# Reshaping a nanobody against PqqD

The target is pyrroloquinoline quinone biosynthesis protein PqqD, from the Terrabacteria group.

Target sequence: MGWTRSSTPRLARGVRLRWDPGRGRHLLLLPERVVVLNETAGAILELCDGERPVSDVVREMEARYGARGIESDVLEFLERMNEEGWIT

Starting nanobody, numbered sequentially along the chain: QVQLVESGGGLVQAGGSLRLSCAASGSISSISSMGWYRQAPGKERELVAAINSGGTIKYADSVKGRFTISRDNAKNTVYLQMNSLKPEDTAVYYCNFATRRYGRIASISIIYWGKGTPVTVSS

Backbone model:
């Protein structure tokens, strides 16, 4: 049930990621609503291509933002997105 | 499932008043803003009024002094008191709630829209 560092997340069917230049944010477009993402949330979801394991998502995020020790935070975010039905 | 339910729209003569209300059906938490938008035929949806969780209020210039937004946080309900109505206020009025959820590094804001309540102001 839980997400692991070897999981390969992807956006669920009917869910699209779009850049909104007016807000300077990514949006997650759902059938009946819109979710506005902060910069980090958008970057994580851009990397969710169904082929890239979470461990590689973490490595990319750490490199991009000069961060360390964020694996559990990335997994927690992905768990939340999965609970909503937005990734698989 | 959360749905926003508007009420209070209808037909009114110019110079009259209406009070719109909007409540969430279902459990909703972490509301960061509540507001009202409107869309007249052939026009884009526009902001009318919004109130954030800190109590800061914003109005469109076209309604300042005539419309008042307020809320009841205990009931997750937002109101729009519309006074001195004009024919150009005719539109479908939509309520809007935004929530904010935070993780340590990533956050999202879920946007909910009501189905809209029509307001017609006759001259």
């Amino acid at each position: 049930m839980g997400w692991t560092r070897s999981s390969t997340p992807r956006l669920a069917r009917g869910v699209r990621l779009r850049w909104d230049p007016g807000r300077g944010r990514h949006l997650l477009l759902l059938p009946e609503r819109v979710v506005v993402l902060n910069e980090t949330a958008g970057a994580i979801l851009e990397l969710c291509d169904g082929e890239r394991p979470v461990s590689d998502v973490v490595r990319e995020m750490e490199a991009r933002y000069g961060a360390r020790g964020i694996e559990s935070d990335v997994l927690e975010f992905l768990e939340r997105m999965n609970e909503e039905g937005w990734i698989t | 499932q959360v749905q926003l339910v508007e009420s209070g729209g209808g037909l009114v003569q110019a110079g009259g008043s209406l009070r719109l209300s909007c409540a969430a059906s279902g459990s909703i938490s972490s509301i960061s803003s509540m507001g009202w938008y409107r869309q007249a035929p052939g026009k884009e949806r526009e902001l009318v009024a919004a109130i954030n969780s800190g109590g800061t209020i914003k109005y469109a210039d076209s309604v300042k002094g005539r419309f008042t937004i307020s809320r009841d946080n205990a009931k997750n309900t937002v109101y729009l008191q519309m006074n001195s109505l004009k024919p150009e206020d005719t539109a479908v009025y939509y309520c809007n709630f935004a929530t904010r959820r935070y993780g340590r590094i990533a956050s999202i804001s879920i946007i909910y829209w009501g189905k809209g309540t029509p307001v017609t102001v006759s001259s």

All structures and binding outcomes here are computed predictions, not measurements.

## CDR3 along the target's strand

The first design makes three replacements in the binder's CDR3 loop: G103R, S107Y and I110L. G103 has no steady partner, S107 hydrogen bonds to target N38 through both backbone and side chain, and I110 rests against target V35 and W86.

The design comes out behind in the prediction, so the starting nanobody remains the parent sequence. No reliable bound structure emerges. Tyrosine may be too bulky for the serine's place, but any of the replacements could be responsible.

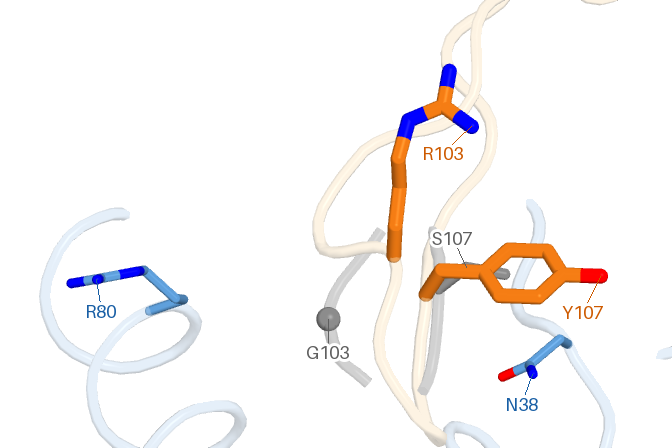
S107Y and G103R with target N38 and R80, showing old side chains in gray, new ones in orange and target residues in blue. Here and below, any dashes link polar atoms that lie close in one sampled model; some don't hold up in repeat predictions, and the text doesn't count them.

Next come Y102R and I108V, also in CDR3. Y102 makes no lasting contact, while I108 sits in a hydrophobic patch formed by target V35, L37, M81 and W86.

Predicted binding is far stronger, and this becomes the parent sequence. R102 only grazes target R80, and the smaller V108 keeps the patch except for W86. Elsewhere, the binder's A106 backbone gains a hydrogen bond to target R80, and its I105 loses touch with target I70. The loop may settle differently, though neither replacement can be credited alone.

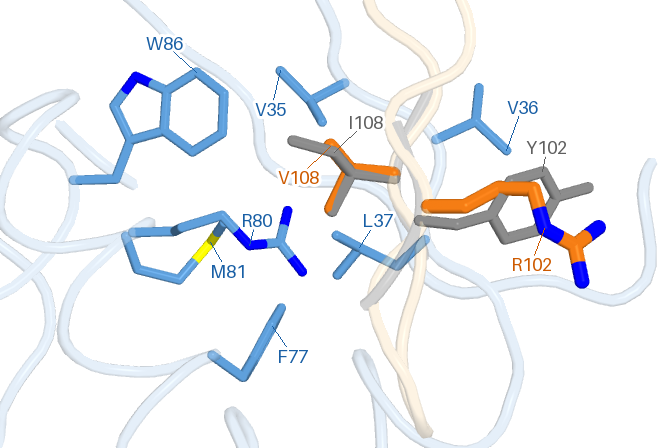
I108V and Y102R with target V35, L37, R80, M81 and W86.

A98E and S109I alter a CDR3 alanine with no regular target contact and a serine whose backbone pairs with that of target V36.

The result is a better predicted binder, and both replacements are carried forward. E98 finds no steady partner and I109 keeps the same pairing, while binder A106 loses its bond to target R80 and binder I111 its packing against target V34. These contacts do not explain the gain. One possibility is that isoleucine, a β-branched residue, favors the extended backbone needed to lie alongside a strand.

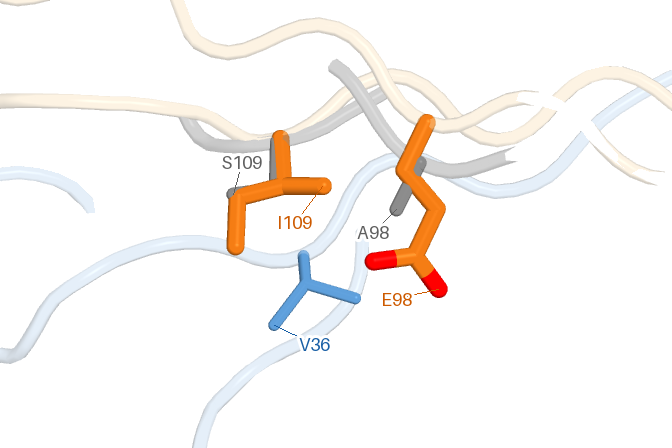
S109I and A98E, shown with target V36.

The next design combines S107D with Y112R. S107 is hydrogen bonded to target N38, and Y112, at the end of CDR3, leans against target R33.

It falls far behind the parent sequence in the prediction and is dropped. D107 keeps the backbone bonds but lacks the serine's side-chain bond, and R112 brings a positive charge close to target R33. Both the missing bond and the repulsion are plausible costs.

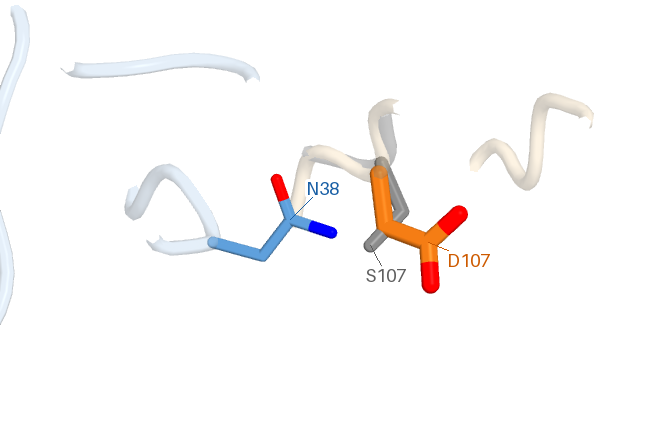
S107D beside target N38.

## Between the strand and the helices

A106F and I111F introduce aromatic rings into CDR3. A106 nestles against A41 and F77 on the target's helices, while I111 pairs with the backbone of target V34 and touches target V36.

Together they are predicted to impair binding, and neither is kept. F111 preserves the isoleucine's contacts, but F106 leaves target A41 to lie against E76, F77 and R80. Among other shifts, binder S107 loses its side-chain bond to target N38, and binder V108 parts from target V35. The ring at 106 may be displacing its neighbors.

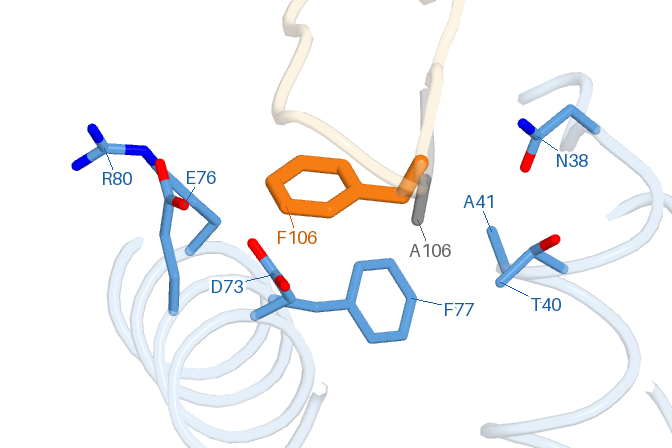
A106F among target A41, E76, F77 and R80.

I105M is paired with Y112L. The binder's I105 makes a backbone hydrogen bond to target T40 and fits against T40, D73 and V74; Y112 contacts target R33.

Predicted binding is much weaker, so the parent sequence stands. M105 retains those contacts and also reaches target I44 and I70, and L112 still meets target R33, leaving no obvious cause. Methionine's flexibility or the loss of the aromatic ring could matter. Touching more of the target does not guarantee a better design.

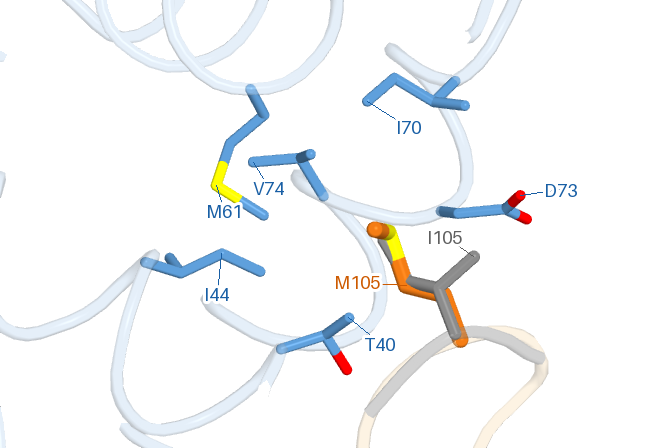
I105M with target T40, I44, I70, D73 and V74.

Another design brings together A106Q, V108W and I111F. In the parent sequence, A106 touches target A41 and F77, V108 touches target V35 and L37, and I111 runs along target V34 and V36.

This is a far poorer predicted binder and is set aside. It cannot be placed on the target with confidence, so its contacts are unknown. All the new side chains are larger, which makes crowding a reasonable guess, particularly where tryptophan replaces valine.

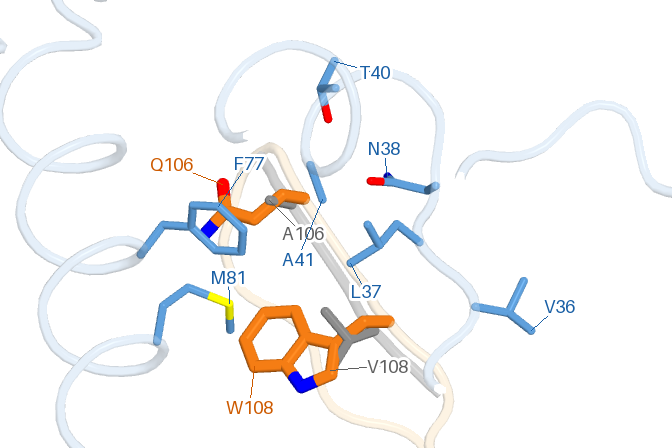
V108W and A106Q with target L37, A41, F77 and M81.

## Loops around the contact surface

S29T and S30G in the binder's CDR1 are joined by T99V in CDR3. None of the original residues consistently touches the target.

The design comes out ahead in the prediction and becomes the parent sequence. The new residues form no lasting contacts either, so the interface offers no direct explanation. An effect on loop shape is possible, but it cannot be assigned to any one replacement.

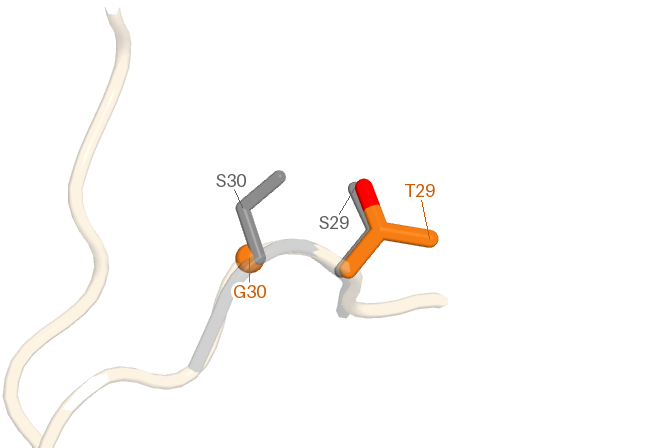
S29T and S30G, with no target residue near enough to draw.

I57E and K58N in the binder's CDR2, with R100L in CDR3, make its net charge more negative. Again, the old residues have no stable target partners.

Predicted binding is about the same, and the parent sequence is retained. The new side chains do not engage the target, although binder S107 loses its side-chain bond to target N38. Charge at these positions seems to matter little in this combination, and that bond may be dispensable.

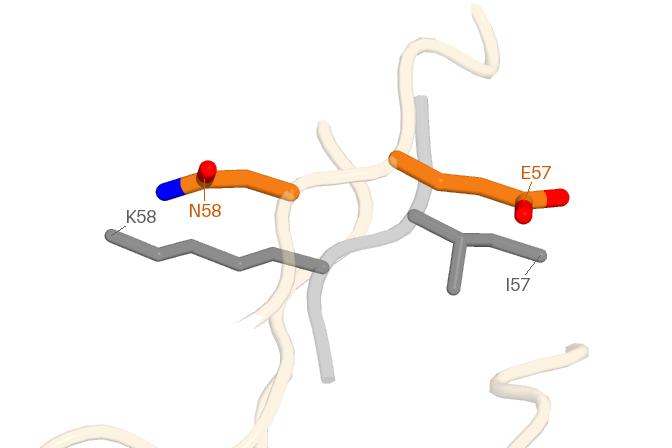
I57E and K58N, with no target residue within drawing distance.

## The paired strand and its hydrophobic patch

I110L and I111Y replace adjacent isoleucines in CDR3. I110 lies against target V35 and W86, and I111 bonds to the backbone of target V34 while covering V36.

The pair is predicted to impair binding severely and is discarded. L110 keeps the same partners and Y111 still touches target V36, but the backbone bond to target V34 is gone. A salt bridge gained between binder R101 and target E84 does not make up the difference. Removing consecutive β-branched residues may loosen the strand pairing.

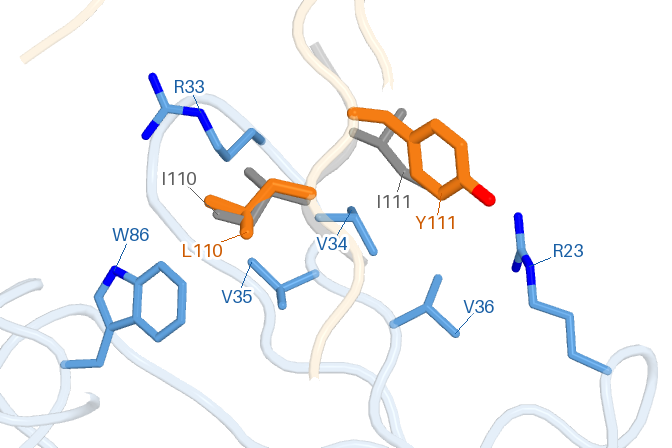
I110L and I111Y with target V34, V35, V36 and W86.

The following design carries I28V in CDR1, N52D in CDR2 and the reversion I109S. Of the old residues, only I109 steadily meets the target, through its backbone bond with V36.

It is a poorer predicted binder, and the parent sequence stays. S109 makes the same bond, and binder V28 and D52 make no regular contact. The result fits the idea that isoleucine at 109 supports the strand's shape, though the accompanying replacements prevent a firm conclusion.

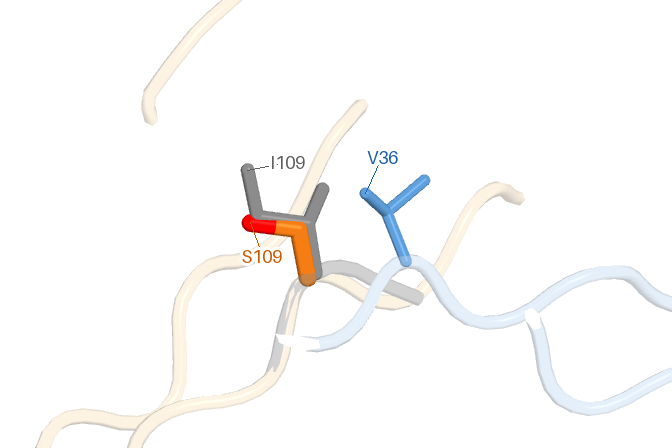
I109S beside target V36.

I28V appears again, now with the reversion V108I. Binder I28 has no steady contact, and V108 sits on target V35 and L37.

The prediction puts this design roughly level with the parent sequence, which is kept. I108 extends to target M81 and W86 without evident benefit, and binder V28 remains uninvolved. Either valine or isoleucine seems to suit 108. That hints that Y102R mattered in the earlier gain, although it is never tested alone.

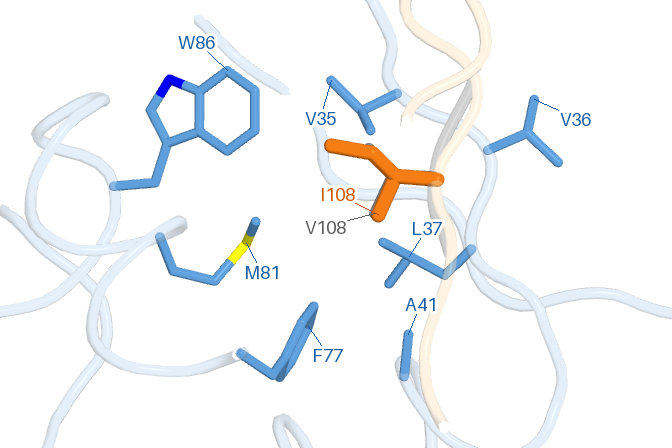
V108I with target V35, L37, M81 and W86.

## Polar and nonpolar contacts across CDR3

G103R, R104S and S107G come next. In the parent sequence, G103 just brushes target R80, R104 forms a salt bridge with target D73, and S107 bonds to target N38.

Predicted binding is far weaker, and the design is dropped. With no trustworthy model of the complex, the cause is uncertain. Serine cannot form the salt bridge, and glycine may leave the loop too flexible. G103R also appears in the first design, which likewise lacks a reliable structure.

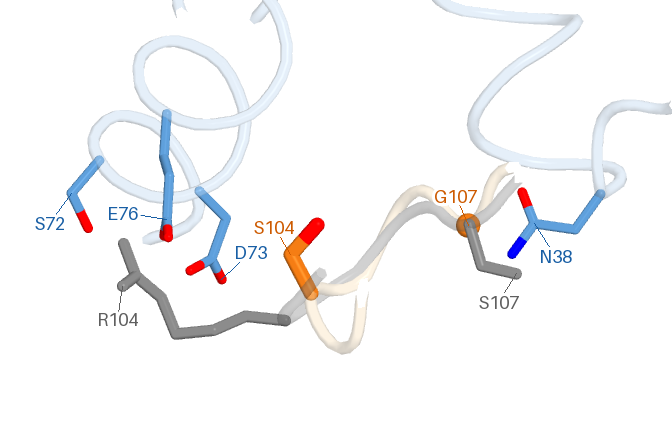
S107G and R104S with target N38, S72, D73 and E76.

R101Y and Y112E change opposite ends of the binder's contact stretch. R101 makes only glancing contact with target E84, and Y112 rests on target R33.

This design comes out behind in the prediction and is not adopted. Yet Y101 lies against target R80, E112 forms a salt bridge with target R33, and binder V108 and I110 gain contacts with target F77 and R33, respectively. None of this explains the loss. Perhaps a salt bridge competing with water is worth less than the tyrosine's broad contact.

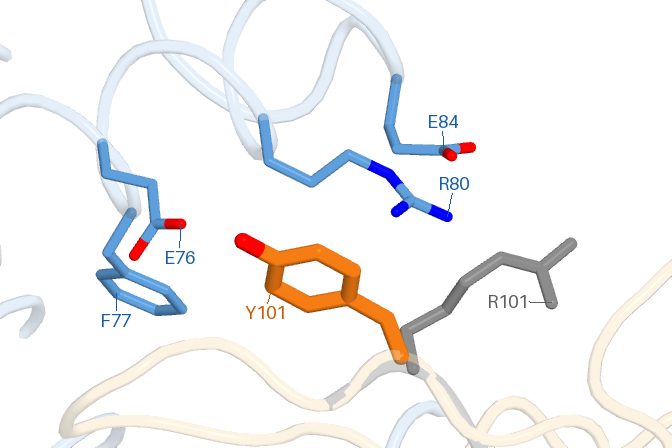
R101Y with target E76, F77, R80 and E84.

A106S and I111T put hydroxyl groups at nonpolar binder positions. A106 now touches target T40, A41 and F77, while I111 pairs with target V34 and covers V36.

The outcome is a much poorer predicted binder, leaving the parent sequence in place. S106 keeps target A41 and F77 but not T40. T111 adds a hydrogen bond to the target V34 backbone but gives up V36, and binder S107 loses its side-chain bond to target N38. The new bond probably fails to repay the lost hydrophobic packing.

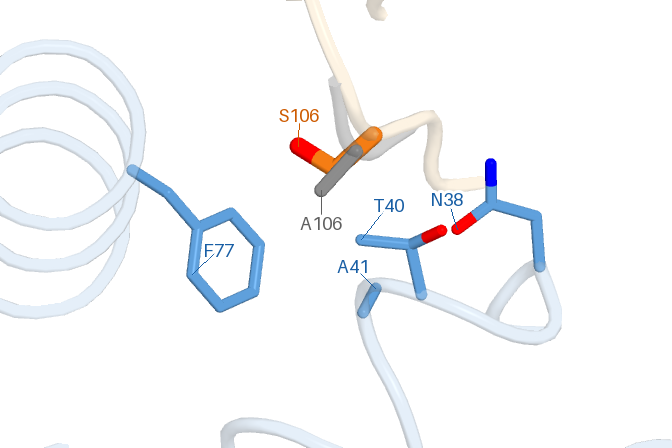
A106S with target N38, T40, A41 and F77.

I109H and I110D act on the binder's paired strand, where I109 bonds to the backbone of target V36 and I110 contacts target V35 and W86.

The prediction places this design far behind, and neither replacement is kept. H109 holds the backbone bond and adds packing against target V36. D110 abandons the hydrophobic patch for a salt bridge with target R33, and binder I111 loses its backbone bond to target V34. These losses likely outweigh the gains, which include a salt bridge from binder R101 to target E84.

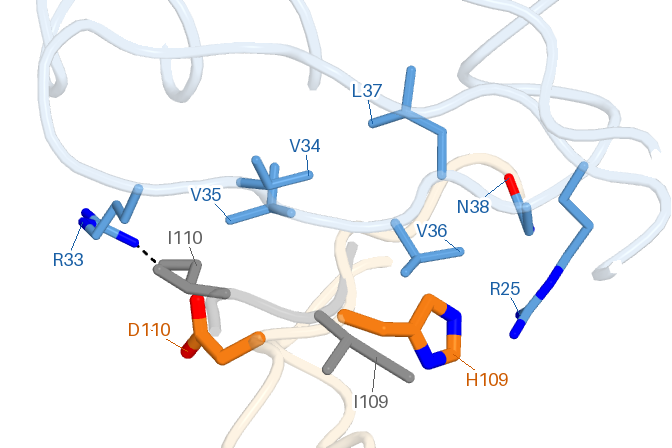
I109H and I110D with target R33, V34, V35 and V36.

R104S is combined with A106V. R104 lies against target D73 and pairs with its charge, and A106 is tucked against target T40, A41 and F77.

Binding is predicted to be much weaker, so the parent sequence is unchanged. S104 offers target D73 only a hydrogen bond, and V106 keeps target A41 and F77. Neither V106 nor binder I105 now packs against target T40, and binder S107 loses its side-chain bond to target N38. The missing charge pair, the added bulk or both may be responsible.

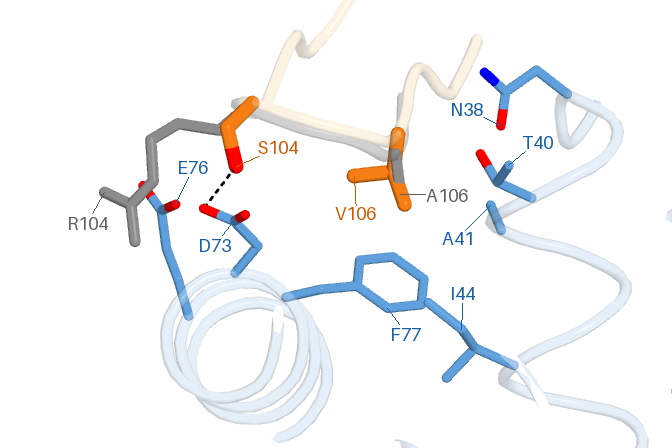
A106V and R104S with target N38, T40, A41, D73 and F77.

## The interface as a whole

The best design carries S29T, S30G, A98E, T99V, Y102R, I108V and S109I. It is a far better predicted binder than the starting nanobody, and its interface is modelled with confidence.

Final sequence: QVQLVESGGGLVQAGGSLRLSCAASGSITGISSMGWYRQAPGKERELVAAINSGGTIKYADSVKGRFTISRDNAKNTVYLQMNSLKPEDTAVYYCNFEVRRRGRIASVIIIYWGKGTPVTVSS

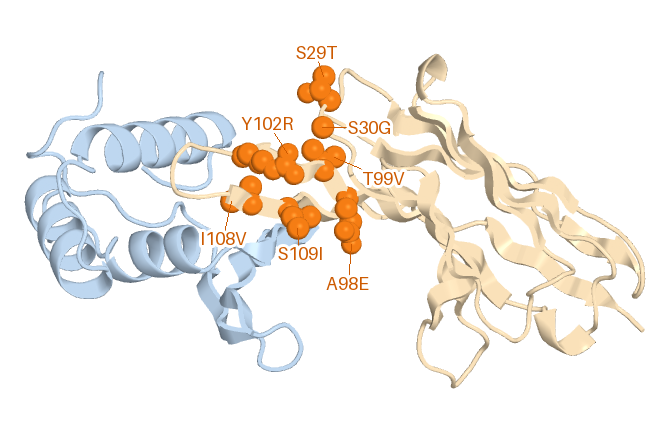
The final complex, with the target in pale blue, the binder in pale orange and side chains that differ from the start as orange spheres.

The predictions favor an interface carried by binder residues 104 to 112, although each preference is inferred from replacements made in combination. Facing the target's helices, they favor arginine at 104 for target D73, isoleucine at 105 against target T40, and a small alanine at 106 against target A41 and F77. Serine at 107 suits target N38.

Along the strand, they favor β-branched hydrophobic residues: valine or isoleucine at 108 for target V35 and L37, isoleucine at 110 for target V35 and W86, and isoleucines at 109 and 111, whose backbones pair with target V36 and V34. Tyrosine at 112 against target R33 completes the stretch.

Designs fare worse in the predictions when they enlarge 106, put a bulky ring at 107, 108 or 111, make 110 or 111 polar, remove the charge at 104 or add one at 112. The predicted gains come from designs that largely preserve the contacting side chains and vary the residues around them.